Researcher: The target is an anti-sigma factor antagonist from Micromonospora: MSIGPFTVAEGRGRLVVTGEIDIATSGELASVLADLLDGAPPAALELDFGGVRFLDSSGILVLLRAQGRAADRGCRLTVADVQPTVRRVLEITGVLELLGLGTSAEAADDAPPIR

The starting nanobody, numbered sequentially along its chain, is: EVQLLESGGGEVQPGGSLRLSCAASGFTVRTSDMSWYRQAPGKQREWVSVIIKDGEIKYAESVKGRFTISRDNAKNTLYLQMSSLRAEDTAVYYCAKGYIGRRIVIILYWGQGTLVTVKP

Computed backbone of the complex, before any changes:
Amino acid sequence: MSIGPFTVAEGRGRLVVTGEIDIATSGELASVLADLLDGAPPAALELDFGGVRFLDSSGILVLLRAQGRAADRGCRLTVADVQPTVRRVLEITGVLELLGLGTSAEAADDAPPIR
Amino acid sequence: EVQLLESGGGEVQPGGSLRLSCAASGFTVRTSDMSWYRQAPGKQREWVSVIIKDGEIKYAESVKGRFTISRDNAKNTLYLQMSSLRAEDTAVYYCAKGYIGRRIVIILYWGQGTLVTVKP
Repeated sequence: MSIGPFTVAEGRGRLVVTGEIDIATSGELASVLADLLDGAPPAALELDFGGVRFLDSSGILVLLRAQGRAADRGCRLTVADVQPTVRRVLEITGVLELLGLGTSAEAADDAPPIR
Repeated sequence: EVQLLESGGGEVQPGGSLRLSCAASGFTVRTSDMSWYRQAPGKQREWVSVIIKDGEIKYAESVKGRFTISRDNAKNTLYLQMSSLRAEDTAVYYCAKGYIGRRIVIILYWGQGTLVTVKP
């Protein structure tokens, strides 16, 4: 039996990412996500980006490909806890709502901040 | 299937010691990046210590000199030896497995946690 915050197959998964996501690191994130999604992914997978200080176009491509792969397998992939600079990048590229970061409440206290 | 099971938590006086264990299955601890995190009531989960598959060890500044991370490869188990415990060390302690690089850390698996309470 799986114990702890990550429960594959029937539950919700949470993946915690810390650091910078750019051309030099995005491959590691892509590999981890591919392995998870090709196995027995959870019905919902949340990527906690609270520790992500930088995100560029290579990281956005990884997230978009993972979102499509997750959808094909019945897994709802979302991103949470993004820092302001990362949120701005996601806004500019138009992917906020696709990743679960639109106008829906995602704050710790359910506040609905509009940016 | 990866599983992590923490044990060894309990109640202890300030200045006391505890040893936490994390029994792992579904992978080999020796060749994995392993870490300890903790979460105090009402606070965010924070990193405590890491041992990289290559043997490099690091500690959060708040625990350096007091905590020691180690592993027993024959038992496939990760340990956290805690000494000189303080009230601020009260938390649920979590064992974690993931990818730990210099610029990106990705944690995939967590145990259920074991509670450490240091009496005021």

Modeller: All structures and binding outcomes here are computed, not measured.

Researcher: The first design swaps Val105 to Ser in the binder's CDR3 loop, where valine makes a backbone hydrogen bond with target Thr18. Any binding benefit?

Modeller: None. It's a predicted liability, so valine stays. Serine keeps the backbone bond, but the binder shifts position. Valine's branched side chain may help hold this stretch extended.

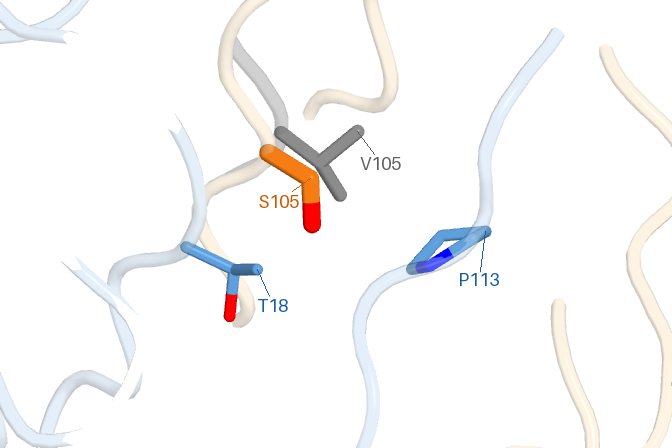
Val105 to Ser, with the old side chain gray, the new one orange, and target Thr18 and Pro113 blue. Here and below, any dashes link polar atoms that lie close in one sampled model; the text goes by what most predictions agree on, which may be fewer bonds.

Researcher: Arg103 in CDR3 forms salt bridges with target Glu20 and Asp22, bonds to Glu20's backbone and touches Thr25. How does Arg103 to Glu compare with the parent sequence?

Modeller: It's predicted to bind far more weakly, and no reliable binding arrangement emerges. Glutamate probably turns attraction to those acidic residues into repulsion.

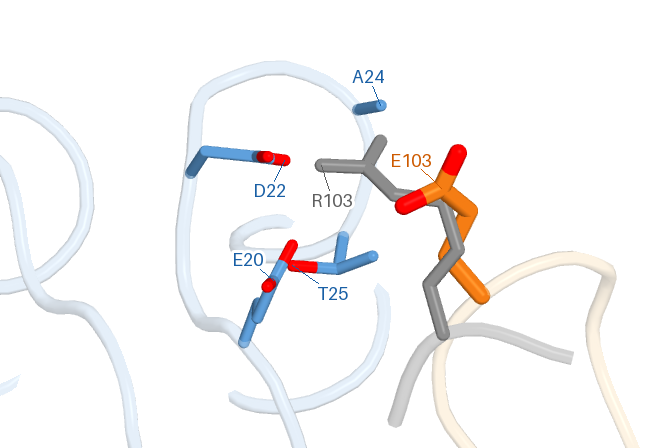
Arg103 to Glu, with target Glu20, Asp22, Ala24 and Thr25.

Researcher: Its neighbour Ile104 rests against target Val17 and Thr25. What does Ile104 to Ser do to affinity?

Modeller: Predicted affinity falls sharply, and the binder can't be placed with confidence. Small, polar serine likely leaves a hydrophobic patch uncovered.

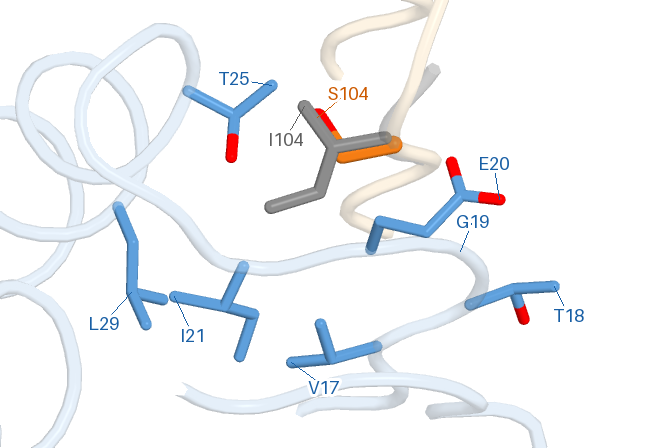
Ile104 to Ser, overlaid on the parent's pose, with target Val17, Ile21 and Thr25.

Researcher: Binder Ile106 lies against target Leu15, Val17, Glu28, Leu29 and Val32, beside Ile104's patch. Any benefit from Ile104 to His with Ile106 to Tyr?

Modeller: None. The pair is a large predicted liability, leaving no dependable pose. Rigid rings may fit poorly between the target's strand and helix, though neither swap can be blamed alone.

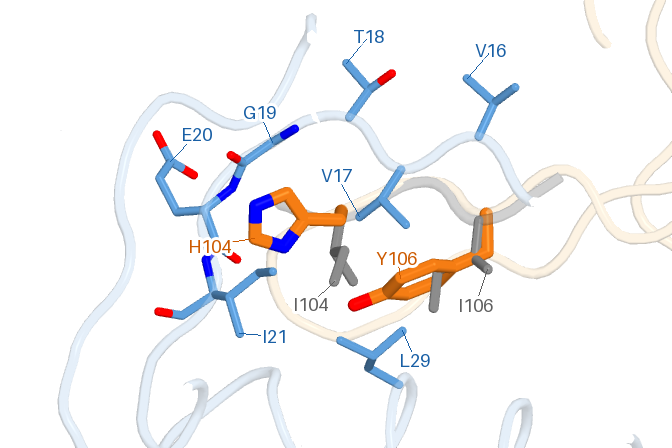
Ile104 to His and Ile106 to Tyr, overlaid on the parent's pose, with target Val17, Ile21 and Leu29.

Researcher: In CDR3, Tyr99 touches target Glu28, while Ile104 covers Val17 and Thr25. How does a design with Tyr99 to Leu and Ile104 to Arg bind?

Modeller: Far more weakly than the parent sequence, by prediction, and its placement is uncertain. Burying a charge at 104 is a plausible cause, but losing the tyrosine could contribute.

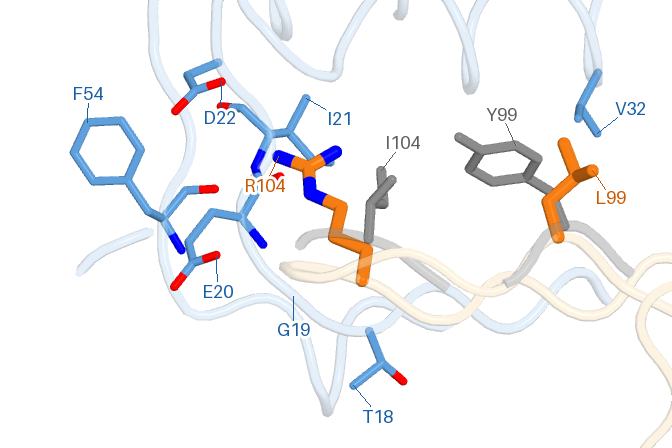
Tyr99 to Leu and Ile104 to Arg, overlaid on the parent's pose, with target Glu20, Asp22 and Val32.

Researcher: Ile100, also in CDR3, has no lasting contact with the target. How does affinity change with Ile100 to Val?

Modeller: Predicted affinity rises, and Val100 joins the parent sequence. The smaller valine makes no consistent contact either, so the contacts don't explain the gain.

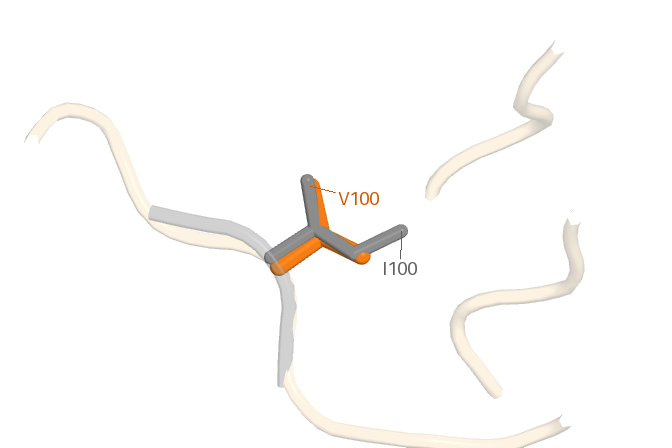
Ile100 to Val, with no target residue near enough to draw.

Researcher: Further along CDR3, Ile107 pairs its backbone with target Val16. Any binding benefit from Ile107 to Tyr?

Modeller: None. It's a major predicted liability. The backbone bond survives, and target Glu28 even gains a hydrogen bond from binder Tyr99 and a contact with Ile104. That doesn't account for the loss; perhaps isoleucine, branched next to the backbone, better supports strand pairing.

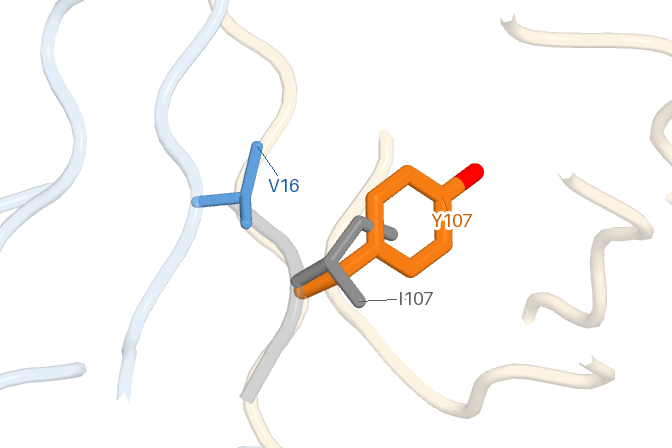
Ile107 to Tyr, with target Val16.

Researcher: Take binder Tyr99 to Phe with Ile107 to Leu, at the positions meeting target Glu28 and Val16. How does that compare with the parent sequence?

Modeller: It's expected to bind more weakly, although both contacts persist. Leucine branches further from the backbone than isoleucine, which fits the strand idea, but this design doesn't separate the swaps.

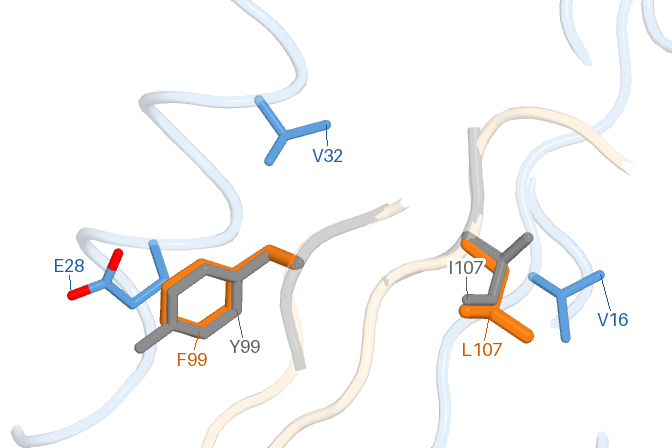
Tyr99 to Phe and Ile107 to Leu, with target Val16, Glu28 and Val32.

Researcher: What happens to affinity with binder Ile104 to Lys, where isoleucine meets target Val17 and Thr25?

Modeller: Predicted affinity drops steeply, with no trustworthy pose. Like serine, histidine and arginine, lysine brings polarity to a spot that seems to need a hydrophobic side chain.

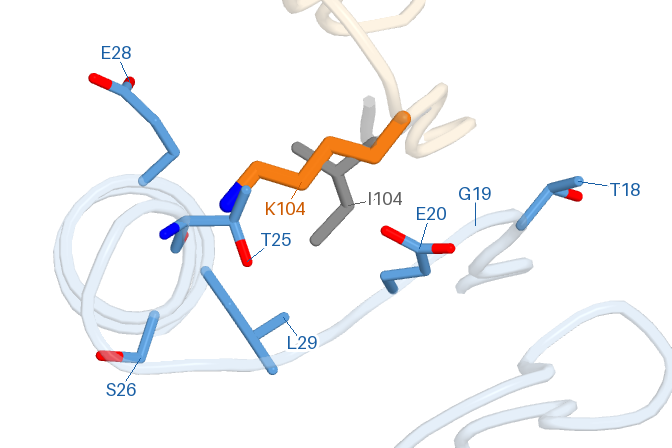
Ile104 to Lys, overlaid on the parent's pose, with target Glu20, Thr25, Glu28 and Leu29.

Researcher: Lys58 in CDR2 has no regular target partner, and Val105 bonds to target Thr18's backbone. Any benefit from Lys58 to Arg with Val105 to Thr?

Modeller: Yes, a predicted benefit, and both carry forward. Arg58 finds no stable contact, Thr105 keeps the backbone bond, and binder Leu108 gains contact with target Leu15 relative to the parent. Threonine has a hydroxyl like serine but retains valine's branching, which may suit the strand. Either swap could be responsible.

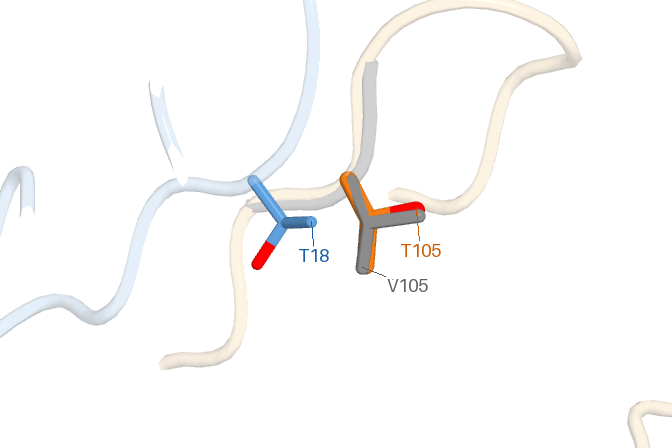
Val105 to Thr, with target Thr18.

Researcher: In CDR3, Arg103 bridges to target Glu20 and Asp22, and Leu108 touches target Leu15 and Val32. How does Arg103 to Leu with Leu108 to Tyr compare?

Modeller: Modelled binding is far weaker than the parent's. Tyr108 meets target Phe6, Val32 and Leu36 and hydrogen-bonds to Asp35, but Leu103 only grazes Glu28. The binder moves, and its Ile106 leaves target Val17. Losing arginine's salt bridges and backbone bond is the likelier cause, given the glutamate result.

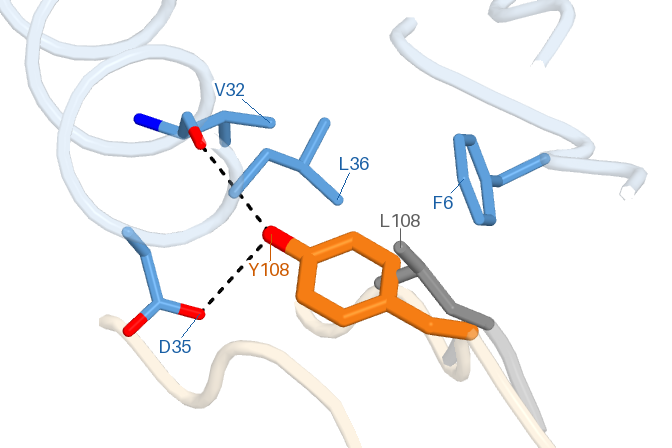
Leu108 to Tyr, with the old binder overlaid on the new pose, near target Phe6, Val32, Asp35 and Leu36.

Researcher: Arg102 in CDR3 makes no sustained target contact, while Leu108 sits on target Leu15 and Val32. How does affinity respond to Arg102 to Ser with Leu108 to Arg?

Modeller: Predicted affinity rises, and both enter the parent sequence. Arg108 lies against target Leu15 and Leu36 and forms a salt bridge with Asp35. The binder's framework residues Arg45 and Tyr94 also reach target Phe6. Arginine plausibly suits a hydrophobic patch with an acidic rim, offering a hydrocarbon stem and a positive tip, though Ser102 may contribute.

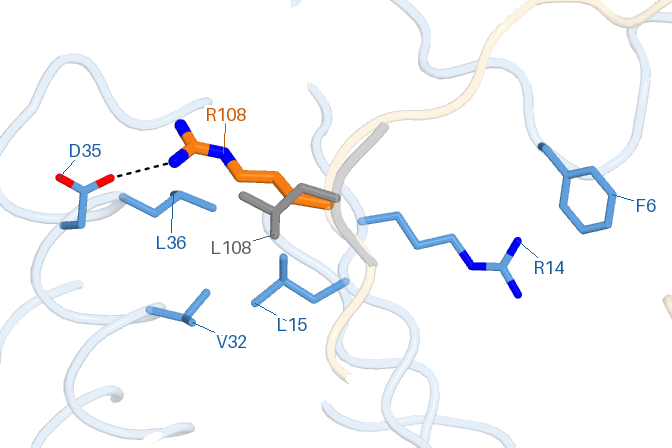
Leu108 to Arg, with target Phe6, Leu15, Asp35 and Leu36.

Researcher: Binder Tyr99 touches target Glu28, and Thr105 pairs with target Thr18. Any benefit from Tyr99 to Gln with Thr105 to Ile?

Modeller: None. They're a large predicted liability. Ile105 keeps the backbone bond, but the pose changes: Gln99 meets target Val32, Ile104 meets Glu28, and framework Arg45 and Trp110 lose target Phe6. The missing ring or the extra bulk at 105 might unseat the binder.

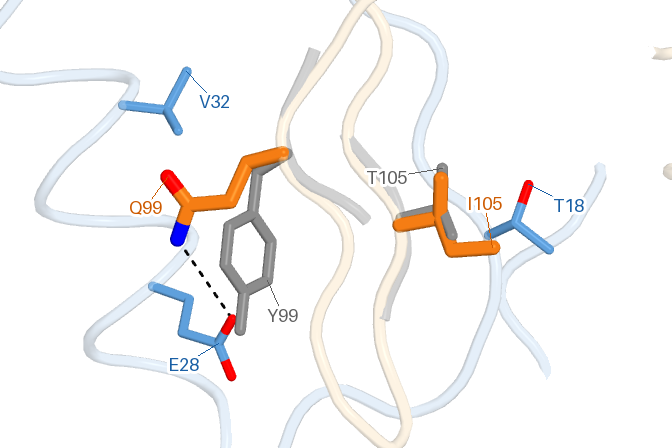
Tyr99 to Gln and Thr105 to Ile, with target Thr18, Glu28 and Val32.

Researcher: Now binder Thr105 to Asp, opposite target Thr18, with Arg108 to Thr, where arginine engages Leu15, Leu36 and Asp35. How does that bind?

Modeller: Far more weakly than the parent sequence, as computed. Asp105 retains the backbone bond, Thr108 reaches only Leu15, and binder Arg45 and Tyr94 leave target Phe6. The lost salt bridge may matter, as may aspartate's poor fit to strands and its charge near an acidic surface.

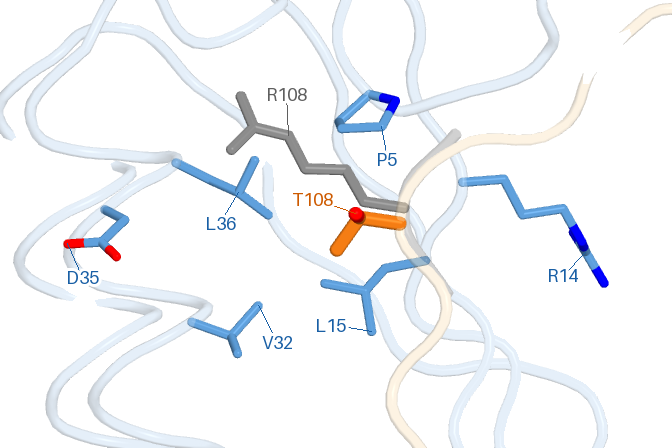
Arg108 to Thr, with target Leu15, Asp35 and Leu36.

Researcher: Starting from those same parent contacts, what do Thr105 to Ala and Arg108 to Leu do to affinity?

Modeller: Predicted affinity falls. Ala105 still bonds to target Thr18, but the binder repositions, with Leu108 against target Pro5 and framework Arg45, Tyr94 and Trp110 off Phe6. Removing the branching at 105 and the charge at 108 could each cost something.

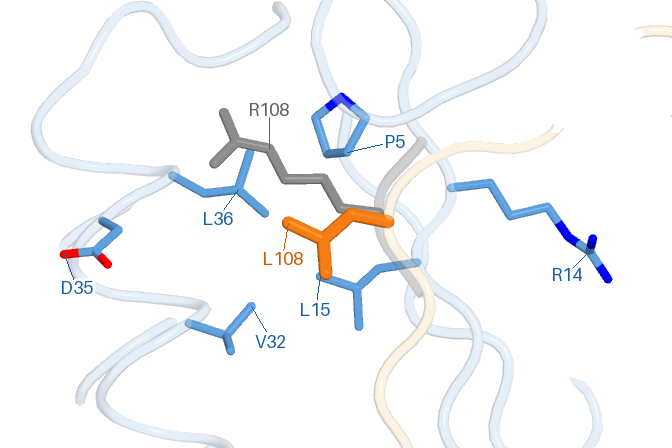
Arg108 to Leu, with target Pro5, Leu15, Asp35 and Leu36.

Researcher: Binder Tyr99 leans on target Glu28, and Arg108 bridges to Asp35. Any benefit from Tyr99 to Arg with Arg108 to Phe?

Modeller: None. The predicted loss is large. Arg99 forms salt bridges with target Glu28 and Asp35 and touches Val32, while Phe108 covers Leu15 and Val32. Binder Ile104 meets Glu28, Tyr109 meets Phe6, and Trp110 bonds to target Gly4's backbone. However, Arg45, Tyr94 and Trp110 all lose Phe6, which may outweigh the additions.

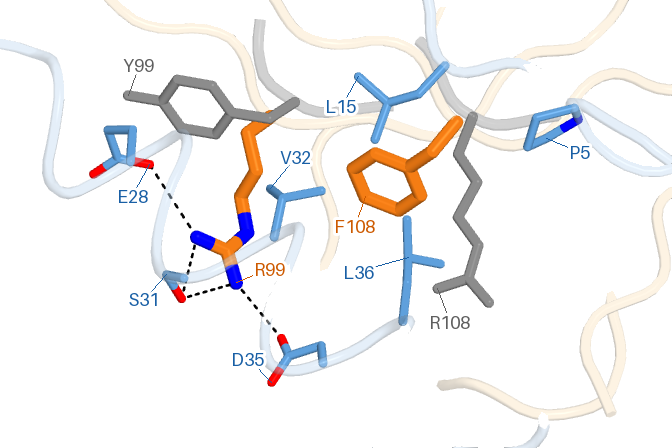
Tyr99 to Arg and Arg108 to Phe, with target Leu15, Glu28, Val32 and Asp35.

Researcher: How does binder Tyr99 to Phe alone, at the contact with target Glu28, compare with the parent sequence?

Modeller: It's predicted to bind about as well, and tyrosine stays. Phenylalanine still touches Glu28, so the hydroxyl seems dispensable. That points to Ile107 to Leu as the cost in the earlier pairing, although the parent differed then.

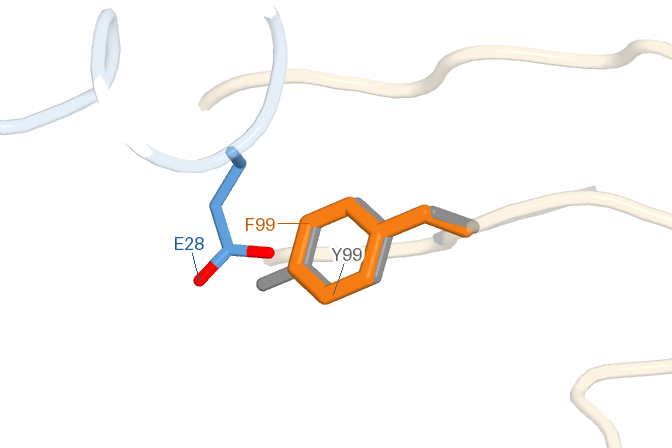
Tyr99 to Phe, with target Glu28.

Researcher: Which design is best overall?

Modeller: The one combining Lys58 to Arg, Ile100 to Val, Arg102 to Ser, Val105 to Thr and Leu108 to Arg. It's predicted to bind far better than the start, with a confidently modelled interface.

Its sequence is: EVQLLESGGGEVQPGGSLRLSCAASGFTVRTSDMSWYRQAPGKQREWVSVIIKDGEIRYAESVKGRFTISRDNAKNTLYLQMSSLRAEDTAVYYCAKGYVGSRITIIRYWGQGTLVTVKP

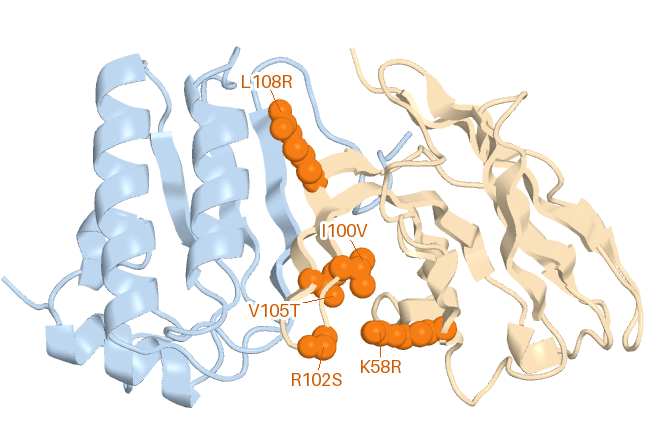
The final complex, with the target pale blue, the binder pale orange and the changed side chains as orange spheres.

Researcher: What does this target want from a binder?

Modeller: The predictions favor a CDR3 that runs alongside the target's strand, with binder positions 103, 105 and 107 making backbone bonds to Glu20, Thr18 and Val16. Side chains branched next to the backbone appear to help: threonine or valine at 105, isoleucine at 107. Between them, Ile104 and Ile106 cover the hydrophobic surface between the target's strand and helix.

They also favor a positive charge at each end, with Arg103 facing target Glu20 and Asp22, and Arg108 facing Asp35, though the evidence at 108 comes from paired swaps. The best designs keep an aromatic ring at 99 against target Glu28, and framework Arg45, Tyr94 and Trp110 around target Phe6. Val100 helps without any lasting contact.

The predictions disfavor replacing Arg103, putting polar or charged residues at 104, and using unbranched residues at 105 or tyrosine, and probably leucine, at 107. Extra contacts alone don't ensure better predicted binding.